The target is a SnoaL-like domain-containing protein from Actinoplanes, or possibly one domain of it: MNGELAVVEEWLTAINSGDGARVESLSHEEVEIVGPRGRGRAPRAILSEWLGRSGFSSDPVRWFCGGDGRVVVEQQARWTDPATGAAQDSFRIGSFFRVTGGRVAAYERFDAGVAAALTAAGLDPERDEATR

The starting design is an 85-residue minibinder: MSKIEKKAEELLKEFVKEAAEKGLQLADVAYKYMKELLKEEGVEDLKDEVKEIFYGKVDLGGNALKVVKELVKEVLELIEEYKNQ

The two are predicted to dock like this:
């Protein structure tokens, strides 16, 4: 259980530091991606390419775990304009990760919030909250 | 702001509520409503083009509110253009 939380924590830290190579190394060679537009399997390079152009970062605030590779994280997301560095949006989101073999196999971002991510993951916020 | 942009913003408010309540992606909720709108407007011929607008590619993009608003605007513009031919 803690191993999958540690993988996601390191993955999100890599996002925040702009370390696309590290994000890829913590992901399967092909990863299932959902949102905000479309869904499908993609080479893990999609993550580093997105990171290079997105201006996205986040602070995790609550963690949830199913004990079977399902991890949901509630995060305070922040967006900056990649061209100017100017702060843009900031709001609470949820993300649903599937971890297998010590790497992220699926990443689904729910910008509507953590309740959506928990429902999609089939996790109960009162039963499945974990400490990080 | 334009009539289309105002309409898209109003629709997004409803889509956010449903997505949060049901654990759905904002884009999936919006797509469902756009399909219903095609039926209401008598323009179901547009269904494949609307599907391509929403699902033609995977993009992690910016925040979903902005992304989905643009997709909804594209559909509203498509409907208006189609009906004025």
């Amino acid at each position: 259980m803690n191993g999958e939380l540690a993988v996601v924590e390191e993955w999100l830290t890599a996002i925040n530091s702009g370390d696309g190579a590290r994000v890829e190394s913590l992901s399967h060679e092909e990863v299932e991606i959902v949102g905000p537009r479309g869904r499908g399997r993609a080479p893990r390079a999609i993550l580093s390419e997105w990171l290079g152009r997105s201006g996205f970062s986040s602070d995790p605030v609550r963690w949830f775990c199913g004990g079977d590779g399902r991890v949901v994280v509630e995060q305070q997301a922040r967006w900056t304009d990649p061209a100017t560095g100017a702060a843009q949006d900031s709001f609470r989101i949820g993300s649903f990760f599937r971890v297998t073999g010590g790497r992220v196999a699926a990443y689904e971002r729910f910008d509507a919030g953590v309740a959506a991510a928990l429902t999609a993951a089939g996790l109960d916020p009162e039963r499945d909250e974990a400490t990080r | 702001m334009s009539k289309i942009e105002k309409k898209a913003e109003e629709l997004l408010k409803e889509f956010v509520k449903e997505a949060a309540e049901k654990g759905l992606q904002l884009a999936d909720v919006a797509y469902k409503y756009m399909k219903e709108l095609l039926k209401e407007e008598g323009v179901e011929d547009l269904k494949d083009e609307v599907k391509e607008i929403f699902y033609g590619k995977v993009d992690l993009g910016g925040n979903a509110l902005k992304v989905v608003k643009e997709l909804v605007k594209e559909v509203l513009e498509l409907i208006e253009e189609y009906k004025n031919q």

Every structure and outcome here is a computed prediction, and none has been tested in the lab.

The site on the target combines a loop running from Gly35 to Gly38, a hydrophobic patch around Ile33, Trp50 and Tyr107, and the stretch from Glu108 to Asp111. The binder meets it mainly with the loop from Lys57 to Asn63 and the start of helix 4. Another binder loop places Gln25 against the target's Val34 and Phe110, and binder Asp28 forms a salt bridge with target Arg39.

## Round 1: A64G

Relative to the running best, for now the starting design, A64G makes the predicted interaction with the target much stronger. Binder Ala64, in helix 4, rests against the target's Pro36 and Asp111, and its backbone hydrogen-bonds to Asp111. Glycine gives up the packing and keeps the hydrogen bond. Since glycine usually costs a helix some stability, the gain suggests that even a methyl group crowds this spot. A64G is carried forward.

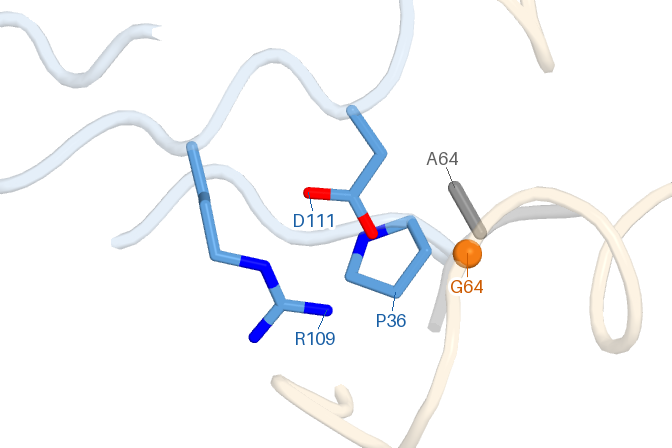
A64G beside target Pro36, Arg109 and Asp111, with the old side chain in gray, the new one in orange and target residues in blue. Dashes in these pictures mark polar contacts in a single prediction; the discussion ignores those that don't recur across predictions.

## Round 2: L60K

Computed against the running best, L60K comes out negative for binding. Leu60, in the binder's main contact loop, lies against the target's Ile33, Trp50 and Tyr107, with a backbone hydrogen bond to Arg109. Lysine only grazes Trp50, and the salt bridge from binder Asp28 to target Arg39 is lost too. A charged amine is costly to bury, which probably keeps it out of this hydrophobic patch. Leu60 stays.

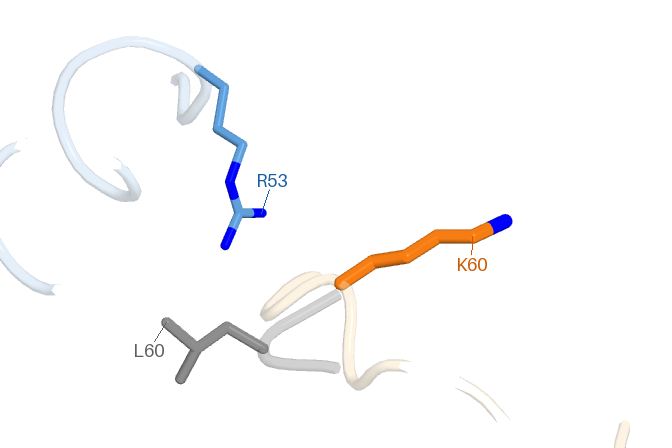
L60K near target Arg53, with the old binder laid onto the new pose.

## Round 3: G61P

G61P versus the running best: much weaker predicted binding. The backbone of binder Gly61 hydrogen-bonds to target Trp50. Proline instead sits against the target's Pro36 and Arg37 and makes a backbone hydrogen bond to Arg109, while binder Leu60 swaps its own bond from Arg109 to Trp50. Binder Asn63 also loses contact with target Trp79. The rigid ring appears to force the loop into a less suitable shape. The edit is dropped.

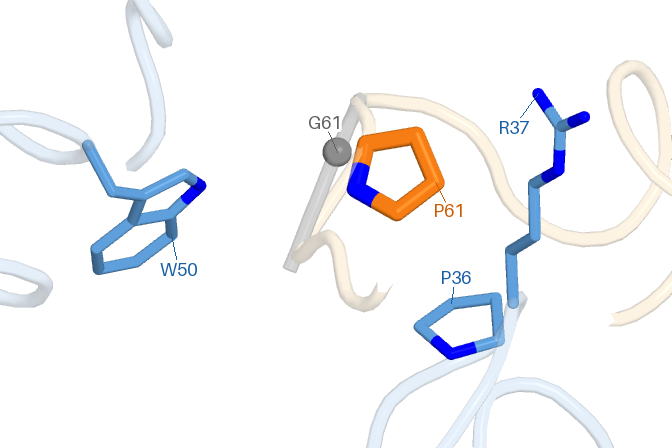
G61P with target Pro36, Arg37 and Trp50.

## Round 4: D59F

D59F is expected to weaken the complex with the target. Asp59, in the same binder loop, lies against target Arg37, pairs with it backbone to backbone, and forms a salt bridge with target Arg53. Phenylalanine loses these contacts and settles against the target's Ile33, Gly38, Arg39, Gly40 and Ile46. Binder Val58 meanwhile loses Ile33, Gly38 and Arg39, so the ring seems largely to displace a neighbour from surface that was already covered. Asp59 stays.

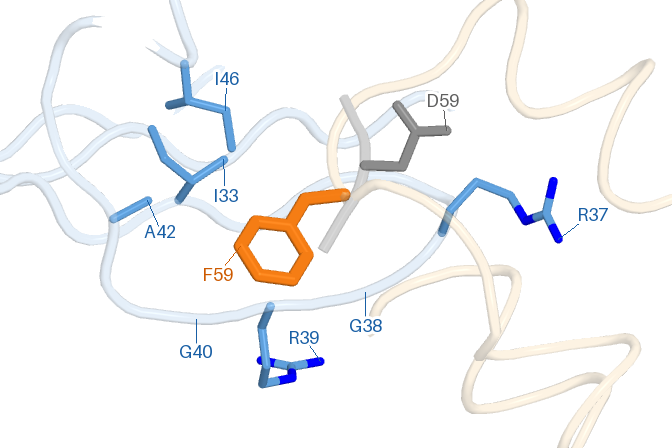
D59F among target Ile33, Arg37, Gly38, Arg39, Gly40 and Ile46.

## Round 5: G64R

Versus the running best, the G64R variant is predicted to be by far the weaker binder. Arginine keeps the backbone hydrogen bond that binder Gly64 makes to target Asp111. It adds packing against the target's Gly35, Pro36, Arg109 and Asp111, and hydrogen bonds to the backbone of Val34 and Arg109. However, it brings a positive charge close to Arg109, and binder Val58, Leu60 and Asn63 each lose a contact. Crowding, perhaps with some repulsion, likely outweighs the additions. Gly64 stays.

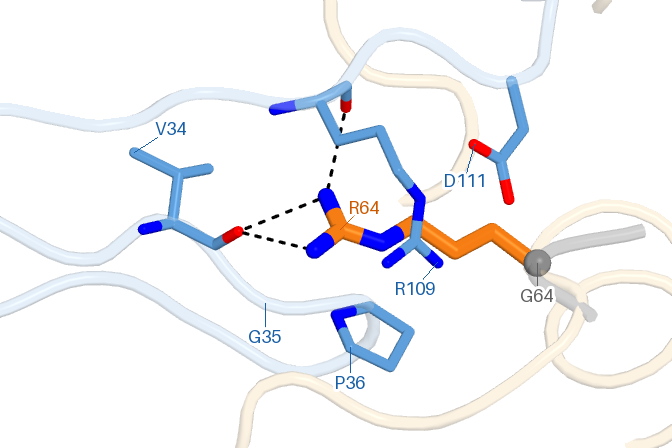
G64R with target Val34, Gly35, Pro36, Arg109 and Asp111.

## Round 6: G23V

Predicted binding by the G23V variant falls far short of the running best. Gly23 sits in a binder loop that just brushes the target helix at Ala115, Ala116 and Thr119. With valine, the model cannot place the binder reliably, so there are no new contacts to read. The branched side chain may not fit so near the helix, or the loop may need a backbone shape that only glycine adopts easily. The edit is dropped.

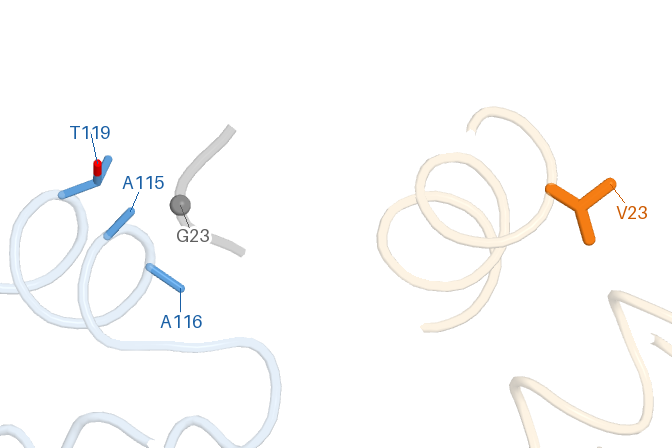
G23V near target Ala115, Ala116 and Thr119, with the variant laid onto the earlier design's pose.

## Round 7: D59S

Relative to the running best, D59S makes the predicted interaction neither stronger nor weaker. Serine keeps the backbone pairing of binder Asp59 with target Arg37, but gives up the packing on that residue and the salt bridge to target Arg53. The salt bridge therefore seems to contribute little, and the backbone bond can be held by a small polar residue without a charge. With nothing gained, Asp59 stays.

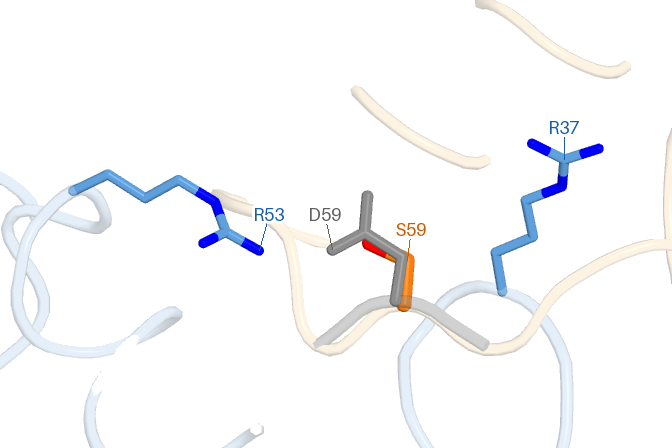
D59S with target Arg37 and Arg53.

## Round 8: I53T

Computed against the running best, I53T is essentially flat for binding. Binder Ile53, in helix 3, reaches target Arg37 through a backbone hydrogen bond, and threonine does the same. Elsewhere, binder Gln25 picks up a hydrogen bond to target Glu108 and binder Val58 leaves target Gly38. A contact made by the main chain plausibly depends little on which of these branched side chains is attached. Ile53 stays.

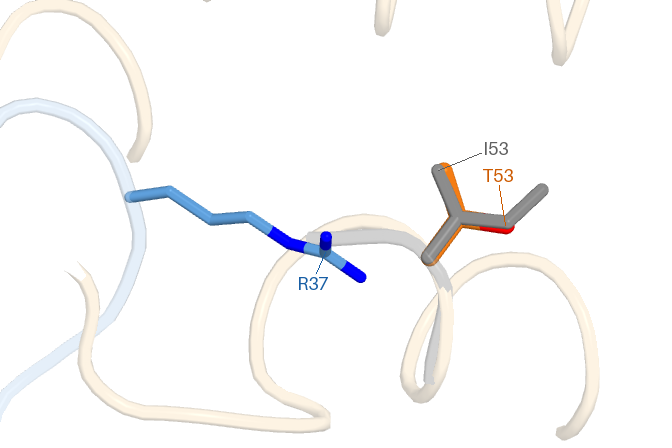
I53T beside target Arg37.

## Round 9: V58P

V58P versus the running best: weaker predicted binding. Val58, in the binder's contact loop, covers the target's Ile33, Gly38, Arg39 and Gly40. Proline keeps only Arg39 and Gly40, and the adjacent binder Lys57 comes away from target Arg37. Binder Tyr55 and Val67 gain some packing, but apparently not enough to offset a stiffer loop that covers less of the target. The edit is dropped.

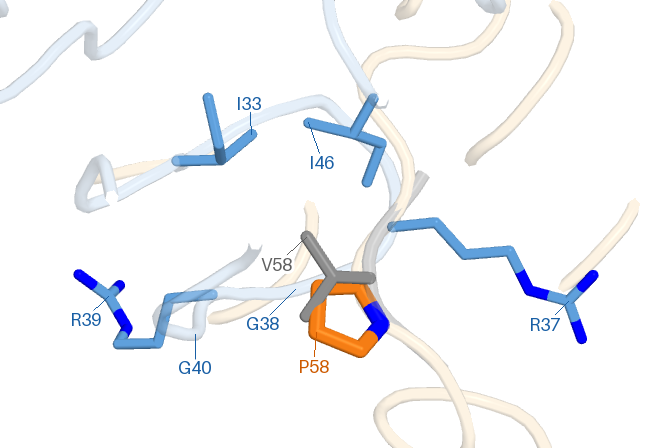
V58P with target Ile33, Arg37, Gly38, Arg39 and Gly40.

## Round 10: G64N

G64N is expected to weaken the complex considerably. Asparagine retains the backbone hydrogen bond from binder position 64 to target Asp111, presses against the target's Pro36 and Asp111, and adds a hydrogen bond to Arg109. Binder Lys57 and Val58 lose their packing on target Arg37 and Gly38, respectively. Because asparagine is neutral, repulsion cannot be the whole story at this position, and lack of room fits the alanine, arginine and asparagine results alike. Gly64 stays.

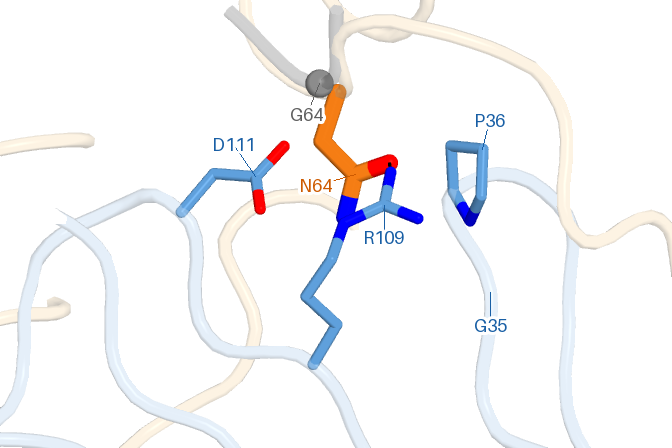
G64N with target Gly35, Pro36, Arg109 and Asp111.

## Round 11: G61F

Versus the running best, the G61F variant is predicted to be the stronger binder. Binder Gly61 offers only its backbone hydrogen bond to target Trp50. Phenylalanine reaches into a pocket lined by the target's Ile15, Leu47, Trp50, Leu51, Phe56 and Tyr107, and its backbone now bonds to Ser54 and Trp79. The loop adjusts, with binder Leu60 gaining target Ile46 and binder Val58 leaving target Ile33 and Arg39.

Burying an aromatic ring among aliphatic and aromatic side chains is the likely source of the gain. Proline at this position did not reach the pocket. G61F is carried forward alongside A64G.

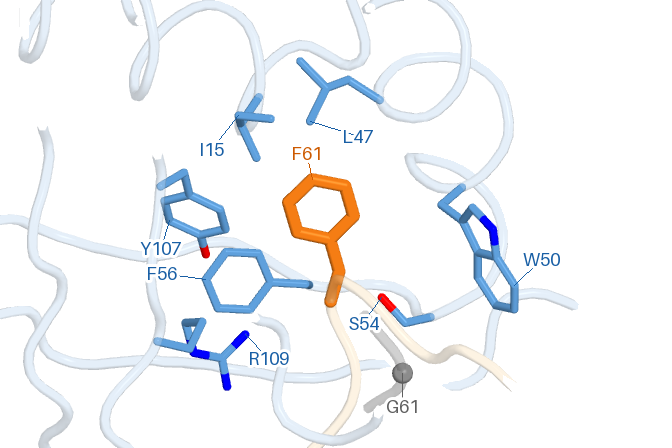
G61F among target Ile15, Leu47, Trp50, Ser54, Phe56 and Tyr107, with the old binder laid onto the new pose.

## Round 12: G64W

Predicted binding by the G64W variant trails that of the running best. Tryptophan keeps the backbone bond of binder Gly64 to target Asp111 and spreads over the target's Gly35, Pro36, Arg109 and Asp111. Binder Asp59 loses its backbone pairing with target Arg37, and binder Leu60 loses target Ile33. Once more, a side chain here seems to disturb the neighbouring loop. The penalty is milder than for arginine or asparagine, so it does not simply track size, although the comparison now includes binder Phe61. Gly64 stays.

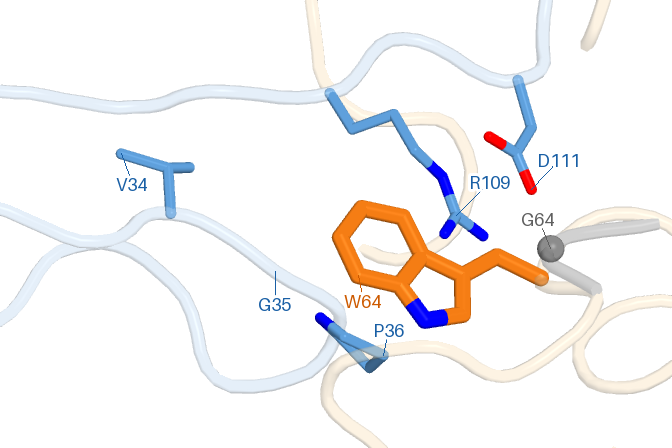
G64W with target Val34, Gly35, Pro36, Arg109 and Asp111.

## Round 13: Q25N

Relative to the running best, Q25N makes the predicted interaction stronger. Gln25, in the binder loop before helix 2, touches the target's Val34 and Phe110 and hydrogen-bonds to Glu108 and the backbone of Arg109. Asparagine, one methylene shorter, lets go of Glu108 and Phe110, keeps Val34, and bonds to the backbone of both Gly35 and Arg109. Binder Tyr55 also gains contact with target Arg39. The shorter amide probably fits better between these stretches of target main chain. Q25N joins the running best.

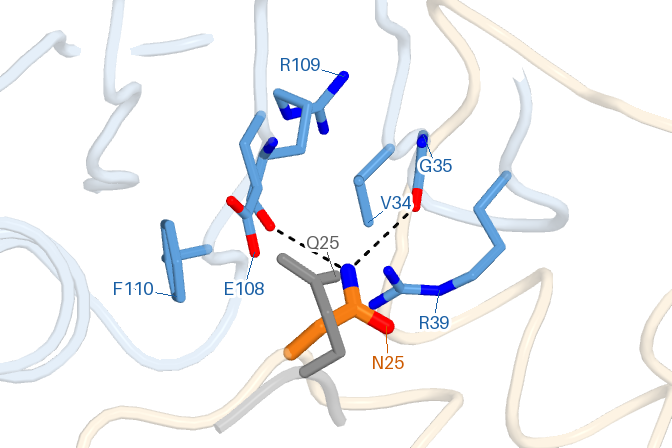
Q25N with target Val34, Gly35, Glu108, Arg109 and Phe110.

## Round 14: K57N

Computed against the running best, K57N makes no clear difference to binding. Lys57, in the binder's contact loop, lies against target Arg37, putting like charges close together. Asparagine removes that pairing but makes only glancing contact with the target's Arg37 and Gly38, and binder Gly64 loses its hydrogen bond to target Asp111. Relief from repulsion may cancel the lost contacts, or neither may matter much. Lys57 stays.

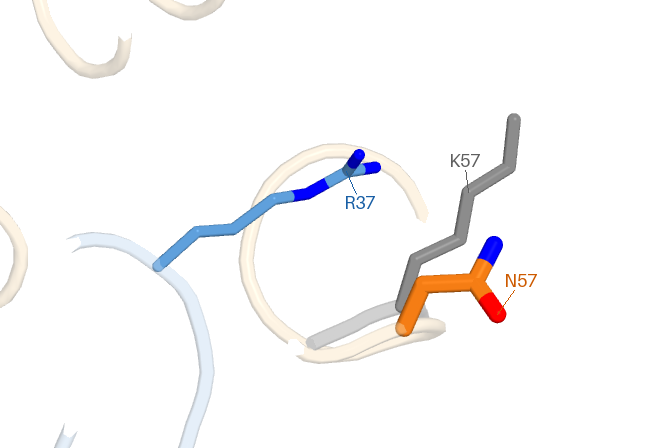
K57N beside target Arg37.

## Round 15: L60F

L60F versus the running best: weaker predicted binding. Binder Leu60 now nestles among the target's Ile33, Ile46, Leu47 and Trp50. Phenylalanine keeps all but Leu47. Next door, binder Phe61 gains target Trp11 but loses its backbone bond to target Ser54, and binder Tyr55 leaves target Arg39. Taken with the lysine result, this suggests that the patch needs both hydrophobicity and the right shape, which leucine supplies better than a flat ring. Leu60 stays.

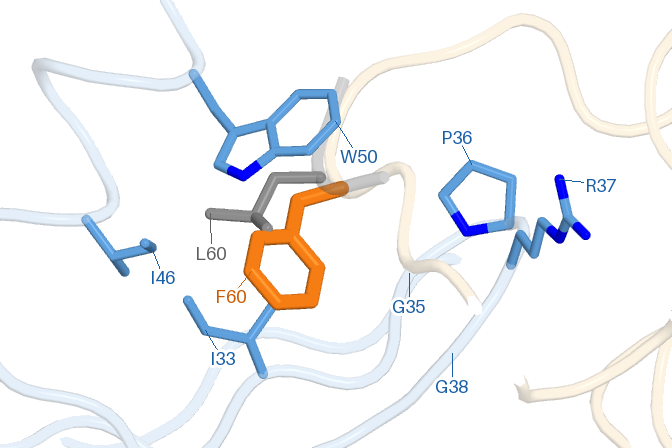
L60F with target Ile33, Ile46, Trp50 and the loop from Gly35 to Gly38.

## Round 16: D59I

D59I is expected to weaken the complex. By now, binder Asp59 contacts the target only through its backbone pairing with Arg37. Isoleucine preserves that bond and adds packing on the target's Arg37 and Trp50, while binder Val58 and Phe61 also gain contacts. These changes do not explain the decline. Across the edits at this position, small polar residues fare better than larger hydrophobic ones, perhaps because they suit the loop's shape or its exposure to water. The edit is dropped.

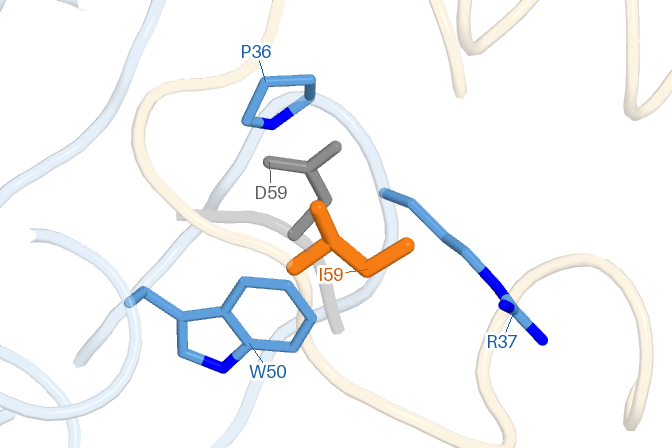
D59I with target Pro36, Arg37 and Trp50.

## Round 17: N25I

Versus the running best, the N25I variant is predicted to be a much weaker binder. Binder Asn25 rests on target Val34 and hydrogen-bonds to the backbone of target Gly35 and Arg109. With isoleucine, no trustworthy model of the complex emerges. Its branched hydrocarbon side chain cannot make the hydrogen bonds available to asparagine or glutamine, and may leave the target's backbone groups covered but unpaired. Asn25 stays.

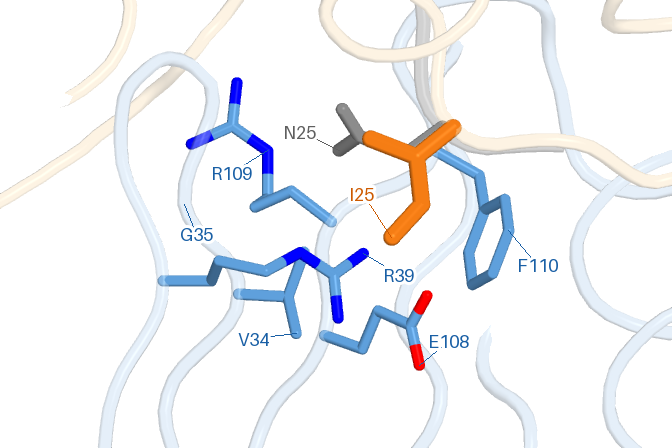
N25I near target Val34, Gly35, Arg109 and Phe110, with the variant laid onto the earlier design's pose.

## The resulting design

The best design overall carries A64G, G61F and Q25N. It is predicted to bind far better than the starting design, and its interface is modelled with confidence.

Its sequence is: MSKIEKKAEELLKEFVKEAAEKGLNLADVAYKYMKELLKEEGVEDLKDEVKEIFYGKVDLFGNGLKVVKELVKEVLELIEEYKNQ

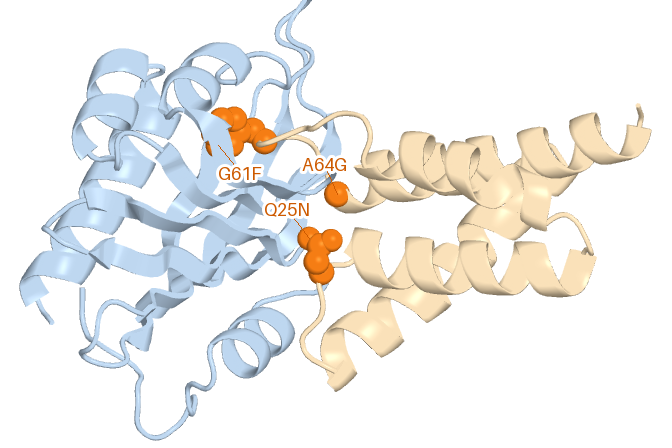
The whole final complex, with the target in pale blue, the binder in pale orange and the side chains that differ from the start as orange spheres.

## What the target wants from a binder

The predictions favor a hydrophobic pair at the center of the binder's contact loop. Leucine at 60 fits against the target's Ile33, Ile46, Leu47 and Trp50, and phenylalanine at 61 fills the pocket formed by Ile15, Trp50, Leu51, Phe56 and Tyr107. They also favor a short amide at binder position 25, bonding to the backbone of target Gly35 and Arg109. Glycine is preferred at binder position 64, near target Pro36 and Asp111, where every side chain tried does worse despite touching more of the target.

Around this core, the predictions favor keeping binder Gly23 and Val58, with a small polar residue such as aspartate or serine at 59. Binder positions 53 and 57 each tolerate the one polar replacement tried. The contacts of binder Asp28 with target Arg39, and of binder Asn63 with target Trp79, Asp89 and Phe91, are present in the final model but were not probed by edits.

On the binder, the predictions argue against proline at 58 or 61, lysine or phenylalanine at 60, larger hydrophobic residues at 59, and branched hydrophobic residues at 23 or 25. Added bulk is favored where it enters the target's hydrophobic pocket, and disfavored where it crowds the target's loop around Pro36.